A lysine on an exposed loop marks the site on V-type ATP synthase subunit E, from unclassified Methanoregulaceae, where the third hypervariable loops of both chains of an antibody Fv converge. All structures and outcomes here are computed predictions, plausible but untested by experiment.

The target sequence is: MPESFHRDAITRLLTEAKQQIPGGIVRVNQRDKALLERILAEKPEFKAFSTGKDAEIDGGVIVESMDGTLQLDYSYRTFLDMIWESGLKDASDLLFG

The starting Fv is: VH: QVQLQHSGGGLEQPGGSLRISCAASGFTFSSYYMSWVRQAPGKGLQWVSTIYIGSGTTHYADSVRGRFTVSRDTSKNMVYLQMNSLRVEDTALYYCVKQTDLNMFWGQGTLVTVSS VL: DIQMTQSPATLSVSPGETVTLSCRASQSVQPALAWYRHKAGQAPMILVSGGSYRQSGAPARFSGSGYGTEFTLTITSLQSEDFAVYYCLQGYDYPDTFGQGTKVEVK

Structure prediction before any mutation:
């Protein structure tokens, strides 16, 4: 897939995560680390997010609240599994629009 | 509530082996790191090992690499630390820890004593 | 490995005093810094995460600050249960590392 599509997907996941976790640590796989850093640097709405350890996921993001009590798994695998098992509209909309 | 229940500590001789265990509940087990942290008598806290539950990827402190093995059983929500080739300096209170980048949730610990 | 250096090593103070503990990282740990109080015979108790986020179980007299490499924990009006060892911990990169601890003891 084009990098612009991949960037848009990560940006959408962060926007959705921000509704529940306004700031915290965002983890991505090693391949997506540089892309995440660019997104966080370029978009002021994500100024309260920082990067963390690499996530062991195929794509997407893991987001942790600053107090360490809440973690959102917005990995691509999790959303694909949710679409397959239950057809969750919100998960499909986040990934595929 | 997060609960971490320890078992399996005890007394062993140098060169011996011991397995300690941690039963986890109250959270989505596969989404977290689980760690072992120890405190030897009169010493500070020392990280020992970490396992990412989802993938099984492991990390070890240099002082235990090759002698200790961390593992998990996702069907039972268990984390294990197999300790082989024990040394007197491995004597410590061993804590099982649910870990994130920002927080550690600690169990009560289990004592391992290594002496001849 | 990221080295965490705490100062002072020991602090002798009276109940009711205000103290500040320091933790320095050998490289940036961004906000991935936590403070723990460790009383003998008990599991460590988290006080602050993310440099400055006081945990719900931690008394209001604890406050943290810092980002990057320099972090502080301030304890106002020390209580009897505060005479303990305090550790900072970075969770930014493997291996996770603790500072060597600051012992706060009664004068």
């Amino acid at each position: 897939m084009p990098e612009s599509f991949h960037r848009d997907a990560i940006t959408r996941l962060l926007t959705e995560a921000k509704q529940q976790i306004p700031g915290g640590i965002v983890r991505v796989n090693q391949r997506d680390k540089a892309l995440l850093e660019r997104i966080l640097a370029e978009k002021p709405e994500f100024k309260a997010f920082s990067t963390g350890k690499d996530a062991e996921i195929d794509g997407g993001v893991i987001v942790e609240s600053m107090d360490g009590t809440l973690q959102l798994d917005y990995s691509y695998r999790t959303f694909l599994d949710m679409i397959w098992e239950s057809g969750l509209k919100d998960a499909s909309d986040l990934l595929f629009g | 509530q997060v609960q971490l229940q320890h078992s399996g500590g005890g007394l062993e001789q140098p060169g011996g082996s011991l397995r300690i265990s941690c039963a986890a509940s109250g959270f989505t087990f596969s989404s977290y790191y689980m760690s072992w942290v120890r405190q030897a008598p009169g010493k500070g806290l020392q990280w020992v090992s970490t396992i990412y539950i989802g993938s099984g990827t492991t990390h070890y402190a240099d002082s235990v690499r090759g002698r200790f093995t961390v593992s998990r059983d996702t069907s039972k929500n268990m984390v294990y630390l197999q300790m082989n080739s024990l040394r007197v300096e491995d004597t410590a209170l061993y804590y099982c820890v649910k870990q994130t980048d920002l927080n550690m949730f600690w169990g009560q610990g289990t004592l391992v004593t290594v002496s001849s | 490995d990221i080295q965490m250096t705490q100062s002072p090593a020991t602090l002798s103070v009276s109940p009711g005093e205000t103290v500040t503990l320091s933790c320095r990282a050998s490289q940036s740990v961004q906000p991935a810094l936590a403070w723990y109080r460790h009383k003998a015979g008990q599991a460590p108790m988290i006080l602050v995460s993310g440099g400055s986020y006081r945990q719900s179980g931690a008394p209001a007299r604890f406050s943290g600050s810092g980002y990057g490499t320099e972090f502080t924990l301030t304890i106002t009006s020390l209580q009897s249960e505060d005479f303990a060892v305090y550790y900072c911990l970075q969770g930014y990169d493997y291996p996770d590392t603790f500072g060597q601890g600051t012992k706060v003891e009664v004068k």

Numbering is sequential along each chain, and binder residues are labelled heavy or light. The lysine, target Lys53, shares the site with hydrophobic Ile25 and Met66 and acidic Glu56, Glu64 and Asp67. The starting Fv serves as the first lead.

## Light Ser49Asn and light Tyr53Phe

According to the prediction, this double mutant should bind far less tightly than the current lead. Light Ser49, in the framework, hydrogen-bonds to the backbone of target Met66 and rests against Asp67, while light Tyr53 in CDR-L2 lies against Met66. The mutant has no reliable pose. Asparagine may be too bulky for so close an approach to the backbone, but neither mutation is isolated.

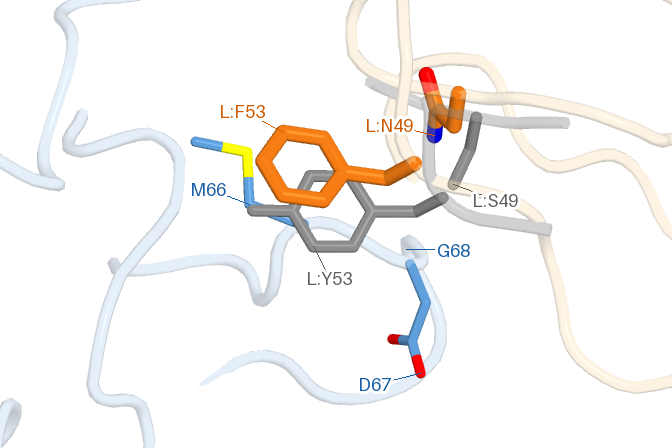
Light Ser49Asn and Tyr53Phe are overlaid on the lead's pose, with old side chains gray, new ones orange, and target Met66, Asp67 and Gly68 blue. These views use one predicted model apiece and draw its polar contacts as dashes; a bond that most other predictions lack is treated as absent in the text.

## Light Gly91Trp

The predicted binding of light Gly91Trp falls far short of the current lead's. This CDR-L3 glycine hydrogen-bonds through its backbone to target Lys53, and with tryptophan the complex cannot be placed confidently. The indole probably crowds the space through which the lysine reaches the loop.

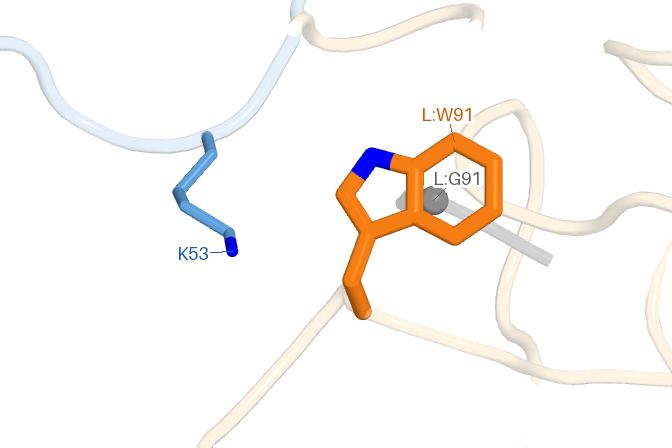
Light Gly91Trp is shown with target Lys53.

## Light Tyr53His

The light Tyr53His mutant is expected to engage the target about as strongly as the current lead, and is not carried forward. Histidine lies against target Met66 as tyrosine does, suggesting that a smaller polar ring gives the methionine an adequate surface.

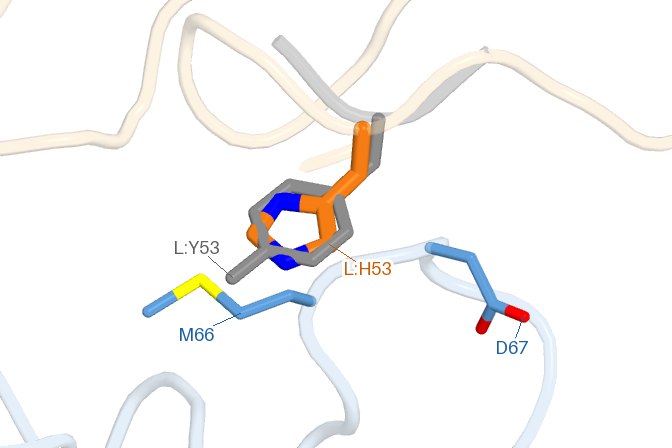
Light Tyr53His is shown with target Met66 and Asp67.

## Heavy Tyr52His and heavy Asn103Thr

What these two mutations do is reduce predicted binding. In the current lead, heavy Tyr52 in CDR-H2 leans on target Glu56, and heavy Asn103 in CDR-H3 hydrogen-bonds to the backbone of target Asp67. Both replacements have less reach, which could weaken either contact, although the mutant's pose is too uncertain to tell.

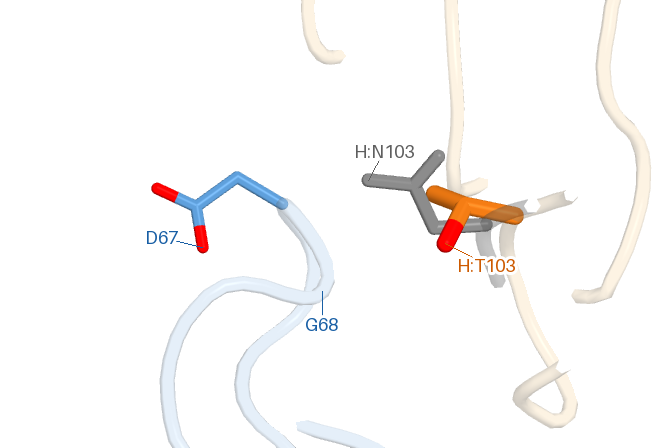
Heavy Asn103Thr is shown with target Asp67 and Gly68.

## Heavy Tyr52His and heavy Asn103Ser

This pair should, as modelled, bind far less tightly than the current lead. The same contacts with target Glu56 and Asp67 are at stake, and again no dependable pose emerges. Because this mutant and the previous one differ only at heavy position 103, serine appears less well tolerated than threonine in this background, perhaps because it fills less space. The histidine's own effect remains unknown.

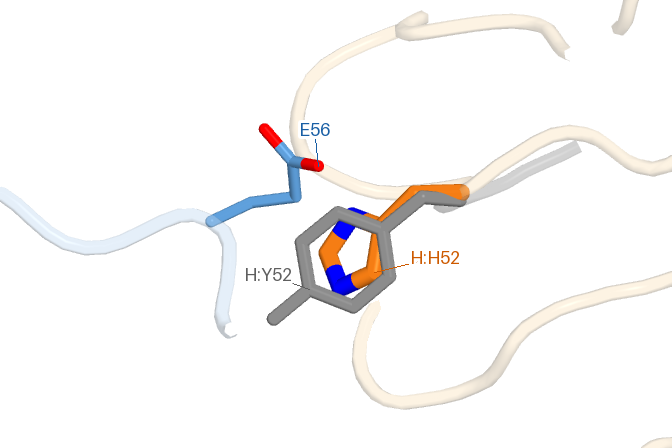
Heavy Tyr52His is shown with target Glu56.

## Heavy Tyr52Ile and light Asp96Ala

In computed binding, this mutant greatly underperforms the current lead. Isoleucine replaces the ring against target Glu56, and alanine removes the CDR-L3 carboxylate that forms a salt bridge with target Lys53. Depriving the lysine of this partner is a plausible cost, but the mutations are not separated and the new contacts are unresolved.

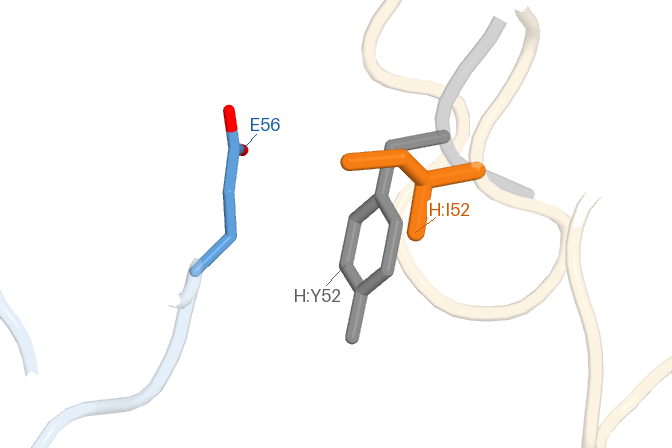
Heavy Tyr52Ile is overlaid on the lead's pose beside target Glu56.

## Heavy Asp101Trp

The heavy Asp101Trp mutant is predicted to engage the target much less strongly than the current lead. This CDR-H3 aspartate sits against target Ile25 and Lys53 and hydrogen-bonds to the lysine's backbone. Its own backbone bonds to target Glu64, whose like charge lies close by. Tryptophan removes that repulsion yet yields no trustworthy pose, probably because the position is too confined for it.

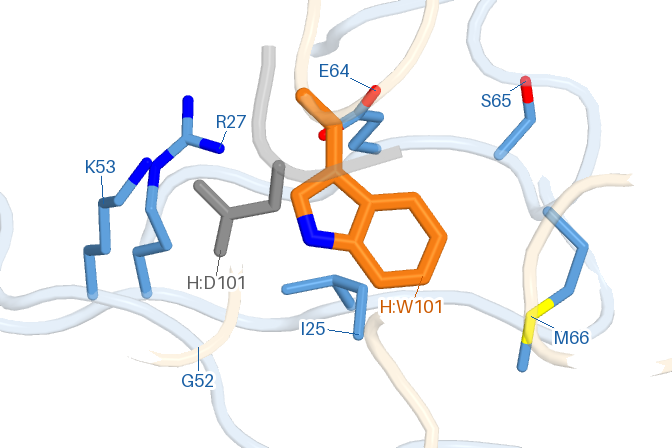
Heavy Asp101Trp is overlaid on the lead's pose among target Ile25, Lys53 and Glu64.

## Heavy Thr100Asp

The modelled effect of heavy Thr100Asp is a sharp reduction in binding. In the current lead, this CDR-H3 threonine touches target Glu64 and hydrogen-bonds to it. The mutant's placement is uncertain, but exchanging a hydroxyl donor for a carboxylate would likely turn attraction into repulsion.

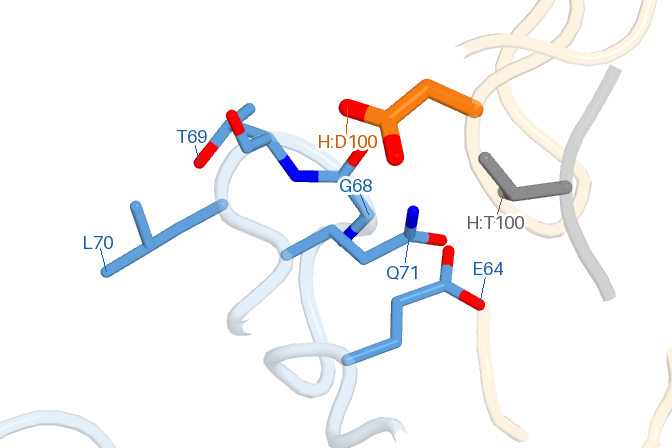
Heavy Thr100Asp is overlaid on the lead's pose near target Glu64, Gly68 and Gln71.

## Heavy Asp101Gln and light Gln55Lys

This mutant is expected to bind far less tightly than the current lead. Glutamine neutralizes heavy position 101 but lengthens the side chain beside target Ile25 and Lys53. In CDR-L2, lysine replaces an amide that hydrogen-bonds to the backbone of target Asp67. Either crowding or the loss of that bond could be responsible, and there is no settled pose to distinguish them.

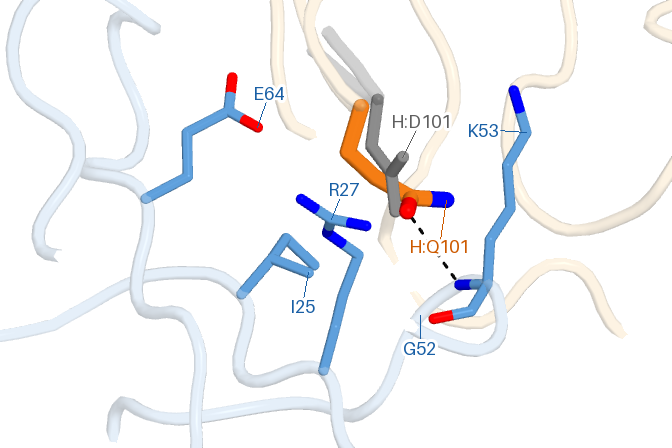
Heavy Asp101Gln is shown with target Ile25, Lys53 and Glu64.

## Light Pro31Arg

In predicted binding, light Pro31Arg outperforms the current lead, and the mutant takes its place. The CDR-L1 proline contacts target Ile25, Ser50 and Met66. Arginine keeps these contacts and adds a hydrogen bond to Ser50, so its aliphatic stem seems to substitute for the ring while supplying a polar group that proline lacks.

Elsewhere, the backbone of heavy Leu102 gains a bond to target Glu64, and heavy Phe105 meets target Gly68 and Thr69, while heavy Ser55 leaves target Glu56. The benefit may therefore be partly indirect.

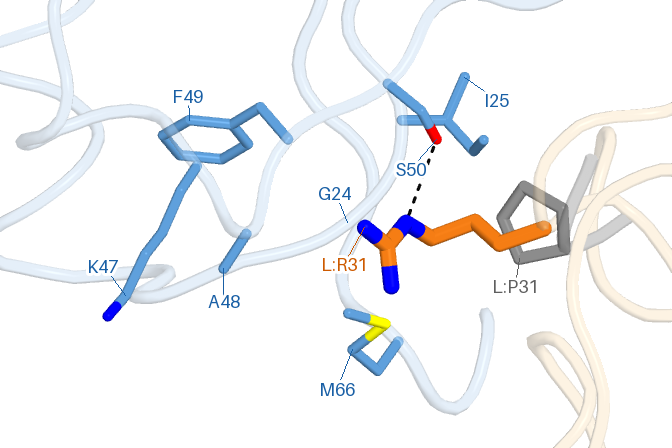
Light Pro31Arg is shown with target Ile25, Ser50 and Met66.

## Heavy Thr57Tyr and light Ser49Lys

As modelled, this mutant engages the target far less strongly than the current lead. Both mutations replace small hydrogen-bonding residues: heavy Thr57 in CDR-H2 bonds to target Glu56, and light Ser49 to the backbone of target Met66. No convincing pose results. Both enlargements of light Ser49 thus accompany large losses, which suggests limited room, although neither is tested alone.

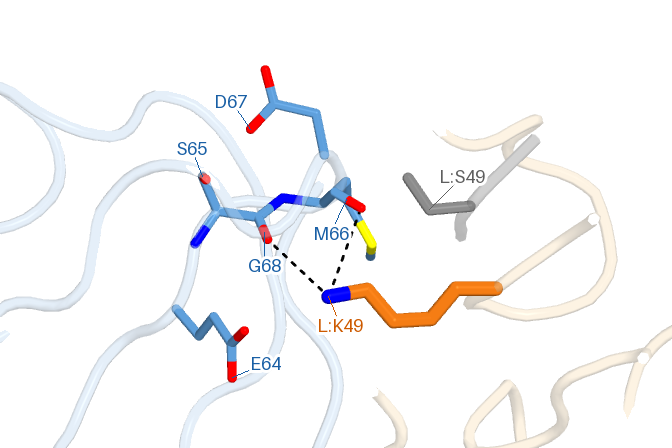
Light Ser49Lys is shown with target Glu64, Met66 and Asp67.

## Heavy Asp101Arg

What heavy Asp101Arg does is cut predicted binding severely. In the current lead, the aspartate has a salt bridge to target Lys53 in addition to its earlier contacts. Arginine could in principle pair with target Glu64, but no reliable arrangement is found. Its length, and its positive charge beside the lysine, probably count against it.

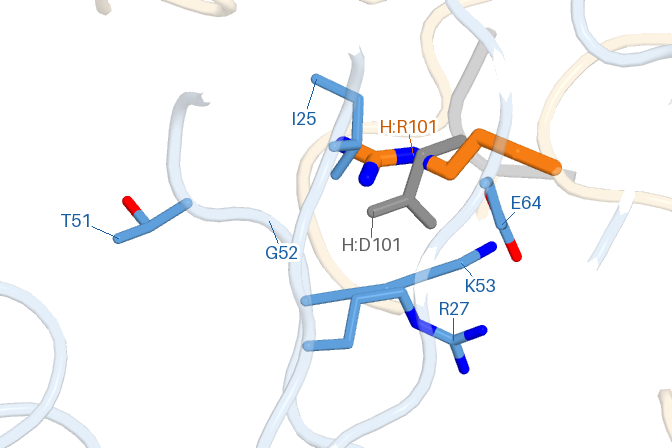
Heavy Asp101Arg is shown with target Arg27, Lys53 and Glu64.

## Heavy Ser31Gly and heavy Asp101Gly

By prediction, the double glycine mutant should bind far less tightly than the current lead. Heavy Ser31 in CDR-H1 bonds through its backbone to target Gln71, while the heavy Asp101 side chain meets target Ile25 and Lys53. The glycines may loosen both loops and leave a gap beside Ile25, although the mutant's geometry is undetermined.

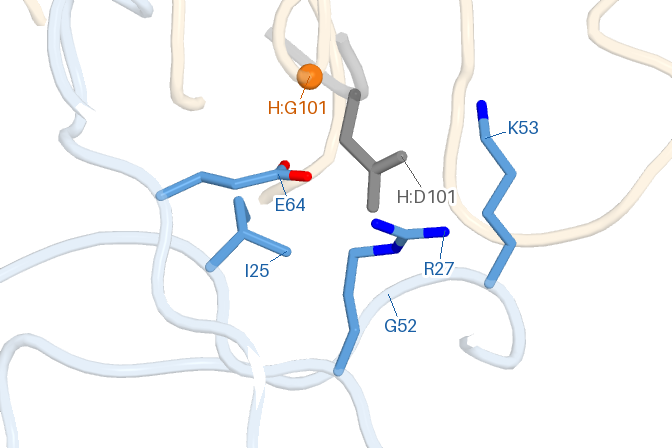
Heavy Asp101Gly is shown with target Ile25, Lys53 and Glu64.

## Heavy Asp101Ser and light Gln30Gly

This mutant far outperforms the current lead in computed binding, and both mutations are carried forward. Heavy Ser101 gives up the aspartate's contacts with target Lys53 but retains the Ile25 contact and the backbone bond to Glu64. Its hydroxyl also bonds to Glu64, replacing a like-charge encounter with an attractive one.

In CDR-L1, light Gln30 rests on target Ser50 and hydrogen-bonds to Thr51, whereas glycine only grazes Ser50. Neighbouring light Arg31, however, gains a bond to the backbone of target Lys47 and another from its own backbone to Ser50, perhaps because glycine lets the loop adjust. Light Gln55 gains a bond to the backbone of target Met66, while heavy Thr100 loses its contacts with target Glu64 and heavy Leu102 its bond to that residue. Neither mutation can be credited alone.

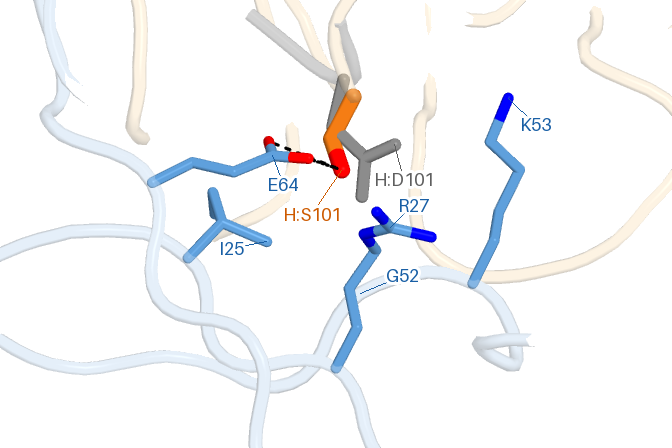
Heavy Asp101Ser is shown with target Ile25, Lys53 and Glu64.

## Heavy Phe105Ser

The heavy Phe105Ser mutant is predicted to engage the target about as strongly as the current lead, which is retained. This CDR-H3 phenylalanine now only brushes target Gly68, and serine makes no lasting contact, consistent with a peripheral position. Other shifts may offset one another: heavy Thr100 gains contacts with target Glu64 and Gly68, while heavy Ser101 parts from target Ile25, light Gln55 loses its bond to target Met66, and light Tyr92 no longer rests on target Glu37.

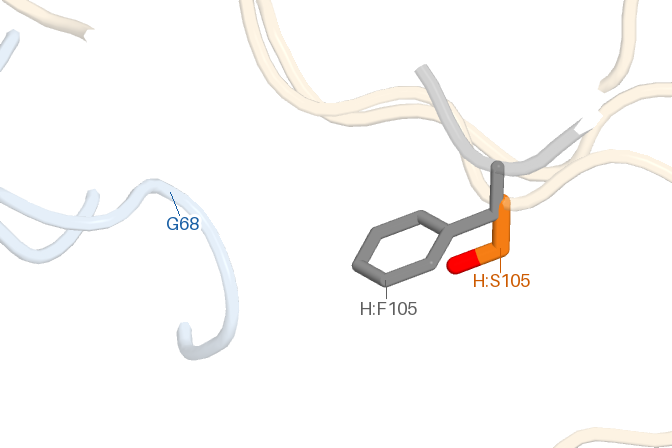
Heavy Phe105Ser is shown with target Gly68.

## What the target favors

The best design combines light Pro31Arg, light Gln30Gly and heavy Asp101Ser. It is predicted to bind far better than the starting Fv, with a confidently modelled interface.

Its sequence is: VH: QVQLQHSGGGLEQPGGSLRISCAASGFTFSSYYMSWVRQAPGKGLQWVSTIYIGSGTTHYADSVRGRFTVSRDTSKNMVYLQMNSLRVEDTALYYCVKQTSLNMFWGQGTLVTVSS VL: DIQMTQSPATLSVSPGETVTLSCRASQSVGRALAWYRHKAGQAPMILVSGGSYRQSGAPARFSGSGYGTEFTLTITSLQSEDFAVYYCLQGYDYPDTFGQGTKVEVK

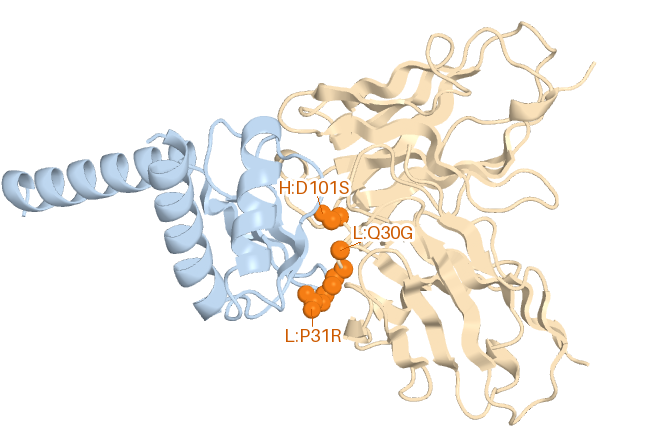
The final complex is shown with the target pale blue, the binder pale orange, and side chains that differ from the start as orange spheres.

Around target Lys53, the predictions favor preserving CDR-L3: glycine at light 91 for a close backbone approach, tyrosines at light 92 and 94 for backbone bonding and packing, and aspartate at light 96 for the salt bridge. At heavy 101, they favor a small, neutral hydrogen-bond donor that touches target Ile25 and complements Glu64, at least alongside glycine at light 30. At light 31, arginine offers both packing and hydrogen bonding near target Ser50. Along the target's Met66 loop, the preferred arrangement is a ring at light 53, either tyrosine or histidine, with light Ser49, light Gln55 and heavy Asn103 bonding to the target backbone.

The predictions disfavor bulk at light 91, tryptophan or arginine at heavy 101, and an acid at heavy 100 facing target Glu64. Paired mutations argue more tentatively against enlarging light Ser49, replacing heavy Tyr52, or removing the heavy 101 side chain altogether.